The target is a DUF1653 domain-containing protein from Bacillota, possibly just one domain of it.

Target sequence: MRTEEIPIGSKWRHFKGSIMEVINIATNSETLEDMVVYKHDNKLWVRPISSFLSTEDITTRSDNVTGQKYRFERIG

The binder is a nanobody, numbered sequentially along its chain rather than by an antibody scheme.

Starting sequence: QVQLVESGGGLVQAGGSLRLSCAASGSTFGITKRGWYRQAPGKQRELVATITDDGRIYYADSVKGRFTISRDNAKNTVYLQMNSLKPEDTAVYYCRHRSFARGTLSIYWGQGTQVTVSS

Backbone model:
């Protein structure tokens, strides 16, 4: 089984090449789902953890600049 | 580390019931959210139900009124009671536990148990 970890402060690469830093984890008050708060382009963004840790294989997407398998991959 | 083992899946006729169990072993320190997800063939994994240590519960709209999540802390086990099952409930059901300790969110998944609802 896969264990998935998201440390605060960790660095992640989006498949289009940008680098993001995880700032915090928040809770969606309606669904109780964890939300990843991250910094990108000097702005704060939020994404559900299910999306952030998606295991959808995107290797063949035409807009996949980095050639990575998943939408976000940890680099640090 | 935490290991999760699901059980209770199987084949059932529409309108029937099943009870899924998820037993946790290993260190459960910091685990405060527990839940069930499911994945039908060709679809993305979707949230079914979540229960928190402080007693808050969420159900997906598609299962409200039919499914009940509960837990037994003494056995480190979380349950999903599934009543009035429909063919569209057919999926692999995954137990998920989440911890947040020492600045790190960690997600643990079971290996899944198949639920098949025949018409």
């Amino acid at each position: 089984m896969r264990t998935e970890e998201i440390p605060i402060g960790s660095k992640w690469r989006h498949f289009k090449g940008s680098i993001m830093e995880v700032i915090n984890i928040a809770t969606n008050s309606e669904t109780l789902e964890d939300m990843v708060v991250y910094k990108h382009d000097n702005k704060l963004w939020v994404r559900p953890i299910s999306s952030f840790l998606s295991t959808e294989d995107i290797t063949t997407r035409s807009d996949n600049v980095t050639g990575q398998k998943y939408r976000f991959e940890r680099i640090g | 580390q935490v290991q999760l083992v699901e059980s209770g899946g199987g084949l059932v006729q529409a309108g029937g019931s099943l009870r899924l169990s998820c037993a946790a072993s290993g260190s459960t320190f910091g685990i405060t959210k527990r839940g069930w997800y499911r994945q039908a063939p060709g679809k993305q994994r979707e949230l079914v139900a979540t229960i928190t240590d402080d007693g808050r519960i969420y159900y997906a709209d598609s299962v409200k009124g039919r499914f009940t999540i509960s837990r037994d802390n003494a056995k480190n086990t979380v349950y999903l009671q599934m009543n009035s099952l429909k063919p569209e409930d057919t999926a692999v059901y995954y137990c998920r536990h989440r911890s947040f300790a020492r600045g790190t969110l960690s997600i643990y998944w079971g290996q899944g148990t198949q639920v098949t609802v025949s018409s």

The site spans the target's N-terminal stretch from M1 to I8, strand residues I25, T27 and L32 to D34, loop residues E30 and T31, and helical I49 and L53. Every structure here is computed, and every verdict on binding is a prediction drawn from a modelled interface. Each variant makes replacements in the binder and is compared with the incumbent, the best design so far.

Q: Y58 in CDR2 rests against target T31 and L32. What does Y58K do?

A: Predicted affinity decreases. Lysine only grazes target T31, while binder K33 loses its hydrogen bond to target T27 and binder T50 leaves target L32. A charged, flexible chain probably covers this patch poorly.

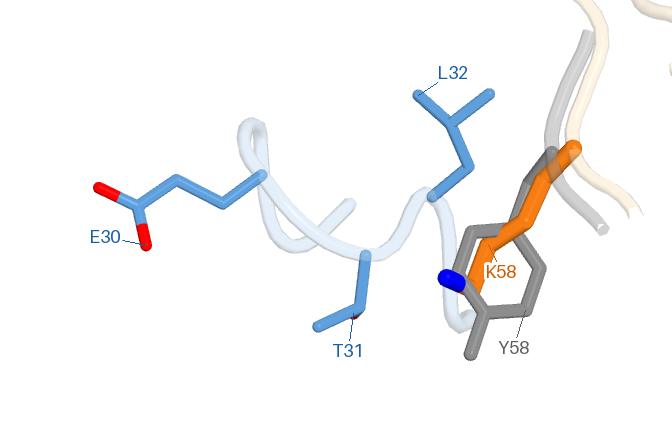
Y58K near target E30, T31 and L32, with the old side chain gray, the new one orange and target residues blue. The close-ups each come from a single predicted structure, whose polar contacts are dashed; the text counts only contacts that most of the models share.

Q: T52 in CDR2 just brushes target L32. How does T52W fare?

A: It is predicted to bind far worse. Tryptophan reaches target L32, but binder T50 loses that contact, Y58 leaves target T31, and K33's bond to target T27 goes. The large ring seems to crowd its neighbours.

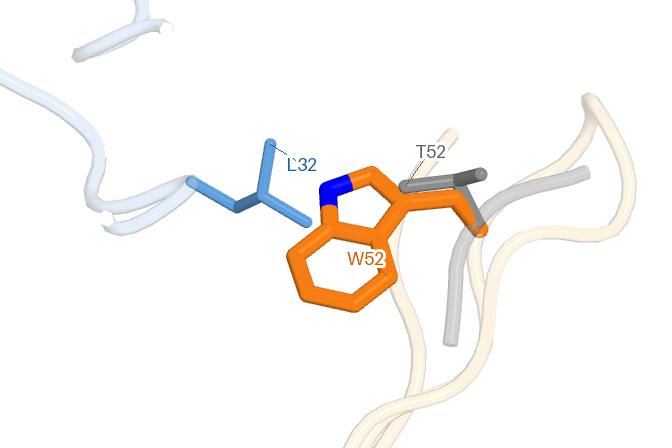
T52W beside target L32.

Q: In CDR3, R96 forms a salt bridge with target D34, and F100 lies against target I8 and I25. What follows from R96K with F100Y?

A: Predicted affinity decreases sharply. The model cannot place the binder reliably, so contacts offer no explanation, and neither replacement can be singled out.

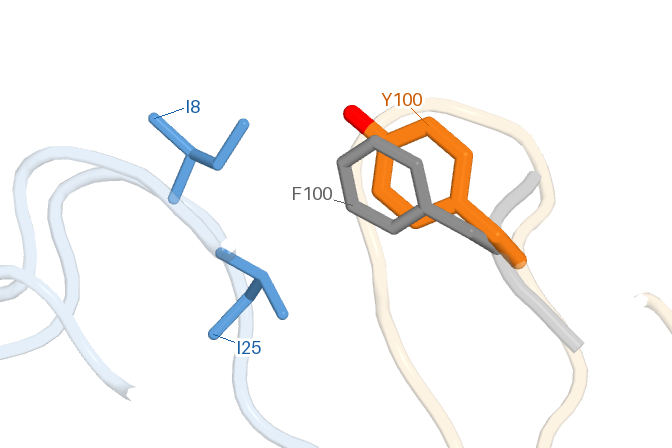
F100Y with target I8 and I25.

Q: L105 in CDR3 makes a backbone hydrogen bond with target I6 and nestles against target I25, D34 and I49. What about L105R, with R96N at the salt bridge to target D34?

A: The pair is predicted to diminish binding greatly, and no dependable complex emerges. Removing D34's charged partner and putting a charge among isoleucines could each be costly.

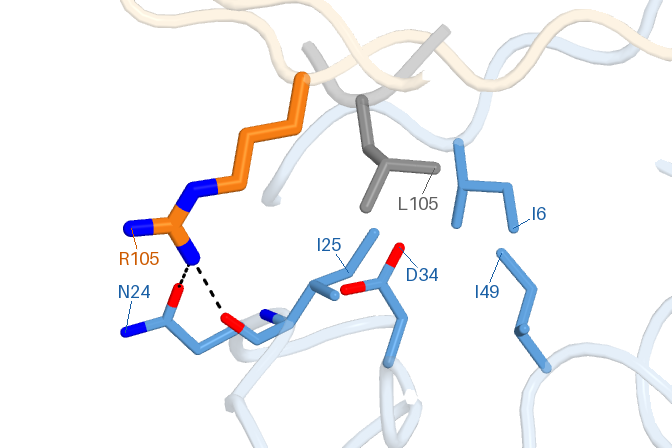
L105R among target I6, I25, D34 and I49.

Q: I57 in CDR2 has only glancing contact with target L32. Does I57V matter?

A: Predicted affinity is about the same. Valine skims that residue too, suggesting the missing carbon contributed little.

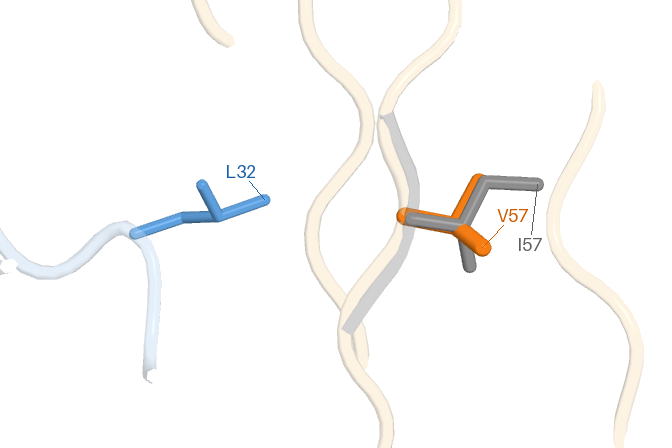
I57V near target L32.

Q: In CDR3, R98 lies against target D34 and forms a salt bridge with it, while S106 grazes target E4 and E5. What do R98H and S106N do together?

A: The variant is predicted to bind worse. Histidine hydrogen-bonds to target D34 in place of the salt bridge, and asparagine stays peripheral. Small packing gains appear elsewhere, so the contacts give no clear cause, and neither replacement is isolated.

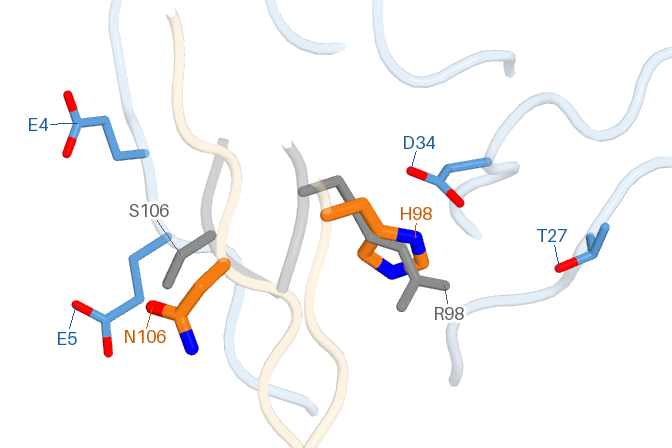
R98H and S106N with target E4, E5, T27 and D34.

Q: G103 in CDR3 makes a backbone hydrogen bond with target I8. What comes of G103R?

A: It is predicted to boost binding, and the variant becomes the incumbent. Arginine keeps the bond and also leans on target I8. Its long carbon stem probably supplies nonpolar contact that glycine cannot.

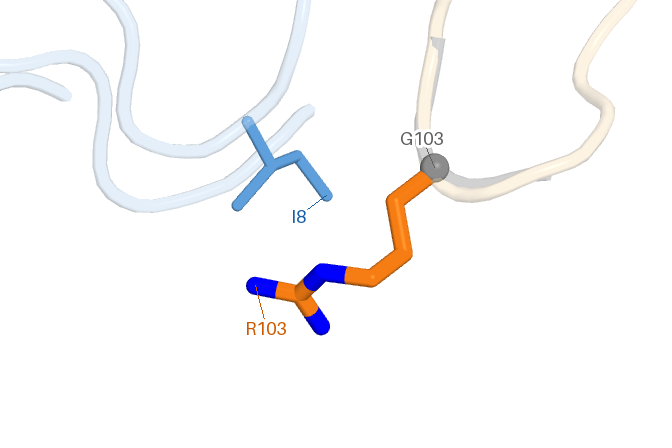
G103R beside target I8.

Q: In the incumbent, R56 in CDR2 touches target L32 and hydrogen-bonds to the backbone of target S29, while F100 meets target I8 and I25. How do R56N and F100Y fare?

A: Predicted affinity decreases steeply. Tyrosine keeps the ring's contacts, but asparagine finds no lasting partner, binder T50 leaves target L32, and K33's bond to target T27 disappears. Lost reach at 56 may be responsible, though F100Y appears in both this setback and an earlier one.

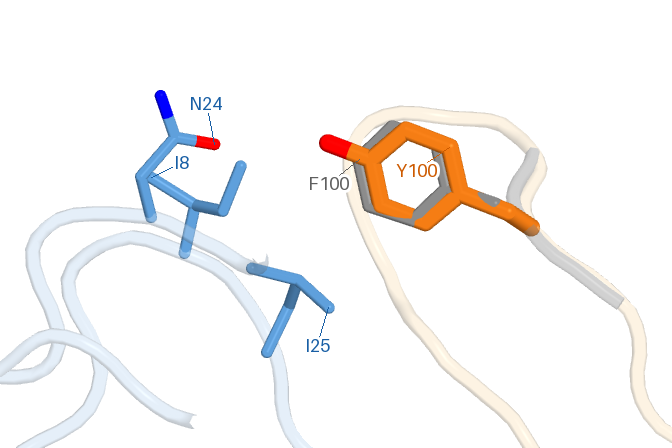
F100Y near target I8, N24 and I25.

Q: K33 in CDR1 hydrogen-bonds to target T27 and the L32 backbone and forms a salt bridge with D34. Y108 in CDR3 rests on target T3. What happens with K33M and Y108Q?

A: This variant is predicted to bind worse. Glutamine still meets target T3, but methionine merely lies against target L32, which binder R56 now leaves. Losing lysine's polar bonds is the likelier cause, although the pair is not separated.

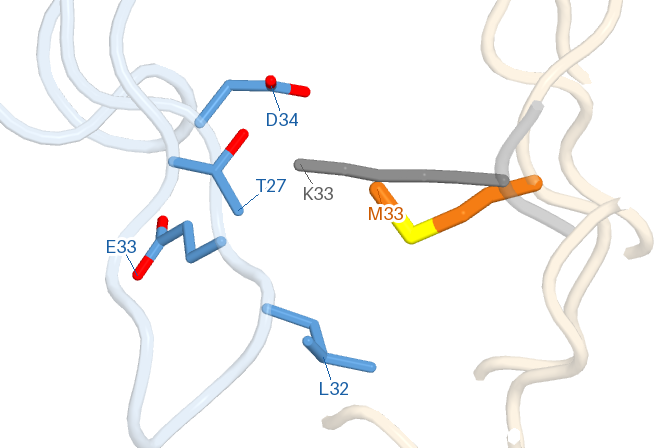
K33M with target T27, L32, E33 and D34.

Q: Y58 covers target T31 and L32, and L105 sits against target I25, D34 and I49. What is the effect of Y58L with L105I?

A: Together they are predicted to diminish binding markedly. Leucine 58 hardly reaches its partners. Isoleucine 105 keeps the backbone bond and target I25 but loses D34 and I49. Binder F100 also leaves target I25, and K33's bond to target T27 goes. Either new shape may fit poorly.

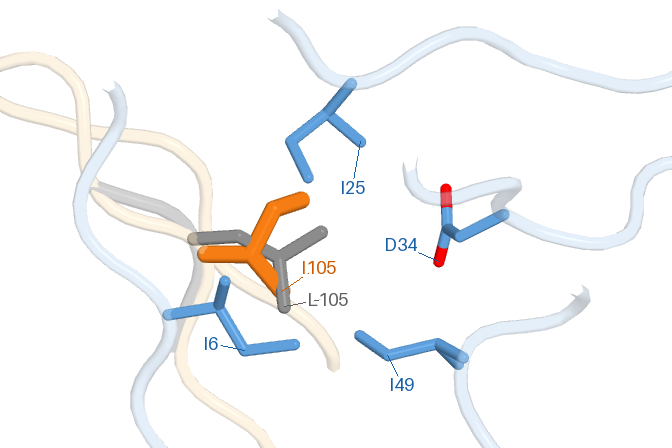
L105I with target I6, I25, D34 and I49.

Q: T28 in CDR1 has no persistent contact with the target. What does T28I change?

A: Predicted affinity is essentially unchanged. Isoleucine also stays clear of the target, which probably explains the indifference, though binder Y58 picks up contact with target E30.

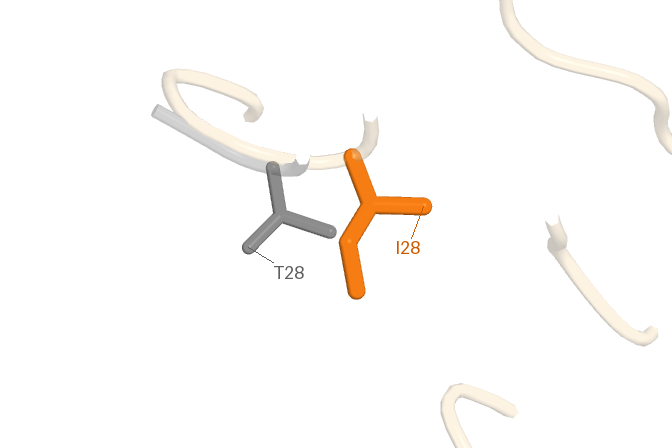
T28I, with no target residue close enough to be drawn.

Q: F100 lies against target I8 and I25. How does F100I compare?

A: It is predicted to bind about equally well. Isoleucine keeps target I25 and gives up I8, and binder K33 loses its bond to target T27. An aromatic ring appears unnecessary here.

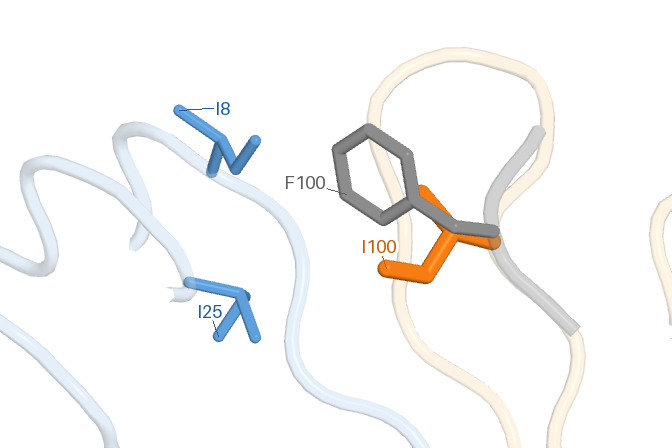
F100I beside target I8 and I25.

Q: R98 touches target D34 and forms a salt bridge with it. What about R98K?

A: Predicted affinity decreases greatly. Lysine retains both interactions, yet binder T50 and R56 leave target L32, and K33's bond to target T27 is lost. Positive charge alone is apparently insufficient, and lysine may shift how the binder sits.

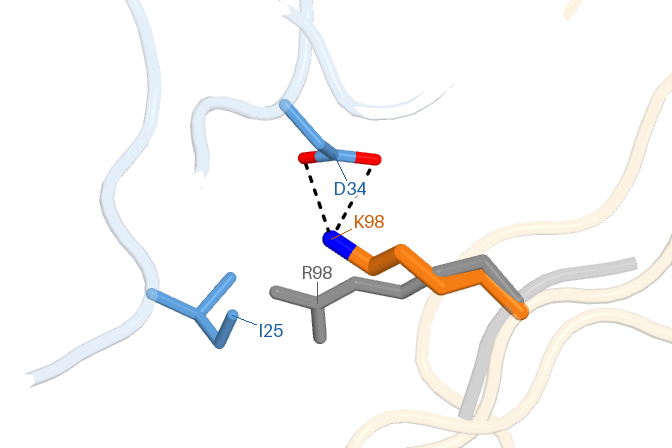
R98K with target I25 and D34.

Q: I107 in CDR3 makes a backbone hydrogen bond with target E4 and touches target I49. What results from I107Q?

A: The variant is predicted to bind better and takes over as incumbent, carrying G103R along. Glutamine keeps target I49 and hydrogen-bonds to the backbone of target R2 instead of E4. Binder S106 gains a bond to target E5, framework Y37 meets target M1, and K33 settles against target T27. A polar tip on a carbon stem seems to suit the exposed N-terminal backbone.

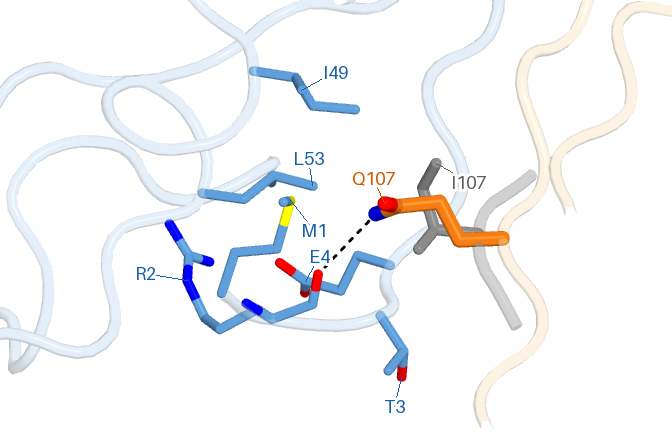
I107Q among target M1, R2, T3, E4, I49 and L53.

Q: R98 pairs with target D34, and F100 contacts target I8 and I25. How do R98S and F100L fare together?

A: Predicted affinity increases, and both join the incumbent. Serine hydrogen-bonds to target D34, and leucine keeps I25. Binder K33 trades its bond to the target L32 backbone for packing against that residue, T52 also reaches it, and framework L47 meets target E33. With K33 and R96 already pairing with D34, a small neutral partner may relieve crowding, but neither replacement can take sole credit.

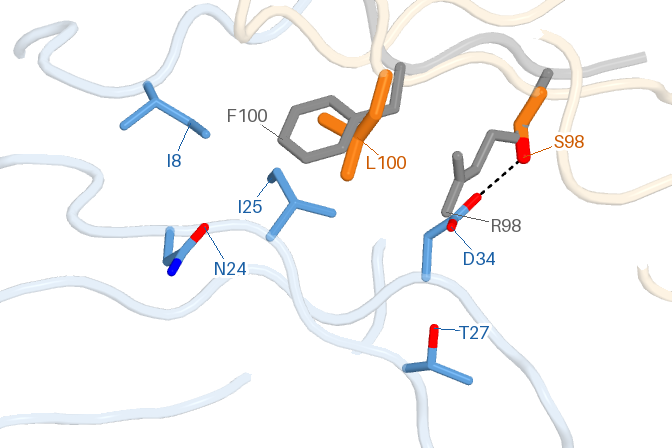
R98S and F100L with target I8, I25, T27 and D34.

Q: Y58 still rests against target T31 and L32. What does Y58N do?

A: Predicted affinity holds about level, so the incumbent stays. Asparagine keeps both contacts and hydrogen-bonds to the target T31 backbone, perhaps compensating for the lost ring.

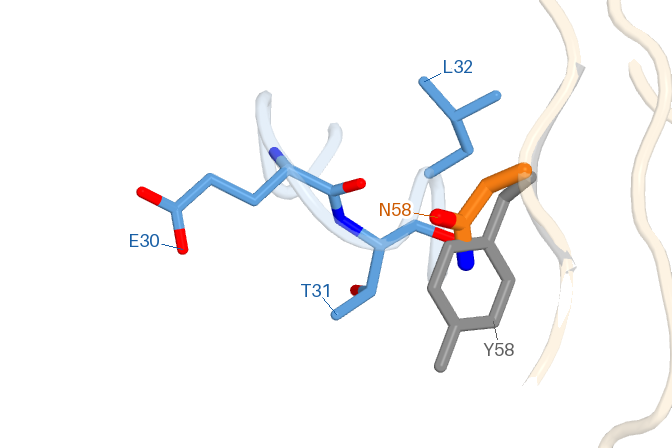
Y58N near target E30, T31 and L32.

Q: L105 bonds to the backbone of target I6 and now nestles against I6, I25, D34 and I49. What follows from L105V?

A: It is predicted to bind far worse. Valine keeps the same partners, but binder L100 leaves target I25, Y37 leaves target M1, and S106 loses its bond to target E5. New hydrogen bonds, from binder Y37 to target E33 and from Q107 to target E4, do not compensate. The shorter side chain, branched near the backbone, probably fills the pocket less well.

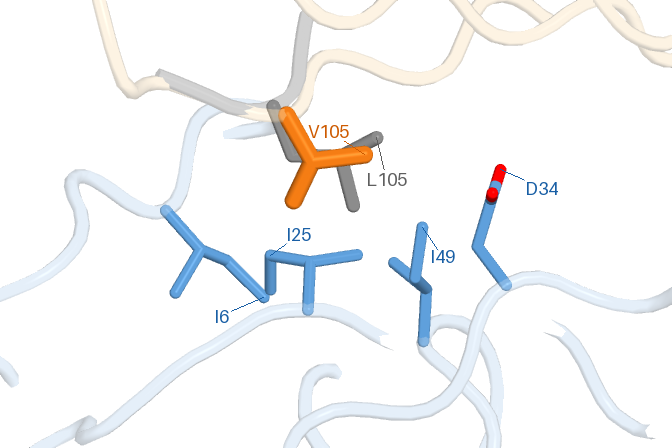
L105V among target I6, I25, D34 and I49.

The best design overall carries R98S, F100L, G103R and I107Q, all in CDR3. It is predicted to bind far better than the start, with a confidently modelled interface.

Final sequence: QVQLVESGGGLVQAGGSLRLSCAASGSTFGITKRGWYRQAPGKQRELVATITDDGRIYYADSVKGRFTISRDNAKNTVYLQMNSLKPEDTAVYYCRHSSLARRTLSQYWGQGTQVTVSS

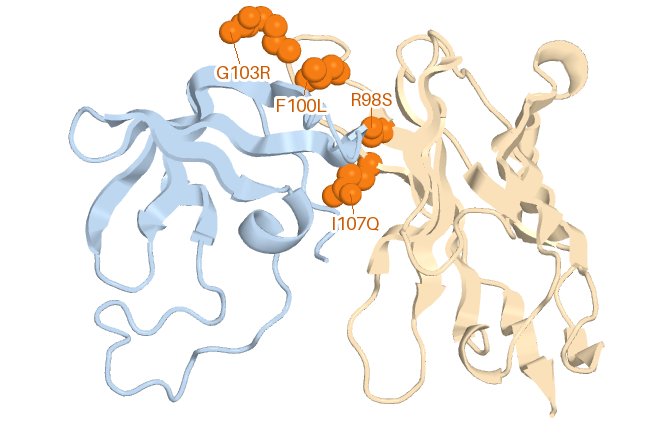
The final complex, with the target pale blue, the binder pale orange and side chains that differ from the start as orange spheres.

The predictions favor a CDR3 that runs along the target's N-terminal stretch, with backbone bonds to I6 and I8. They favor leucine at binder 105, against target I25 and I49, since every variant replacing it fares much worse. A long side chain at 103 covers target I8, and glutamine at 107 reaches the R2 backbone while touching I49. Position 100 accepts phenylalanine, isoleucine or leucine against target I25.

Around target D34, the predictions favor keeping binder K33 and R96 as salt-bridge partners, with serine at 98, tested only alongside L100. Target L32 is best covered by binder T50, T52, R56 and either tyrosine or asparagine at 58. Binder positions 28 and 57 appear tolerant.

The predictions argue against tryptophan at 52, lysine at 58 or 98, and valine at 105. Tyrosine at 100 is also suspect, though never tested alone.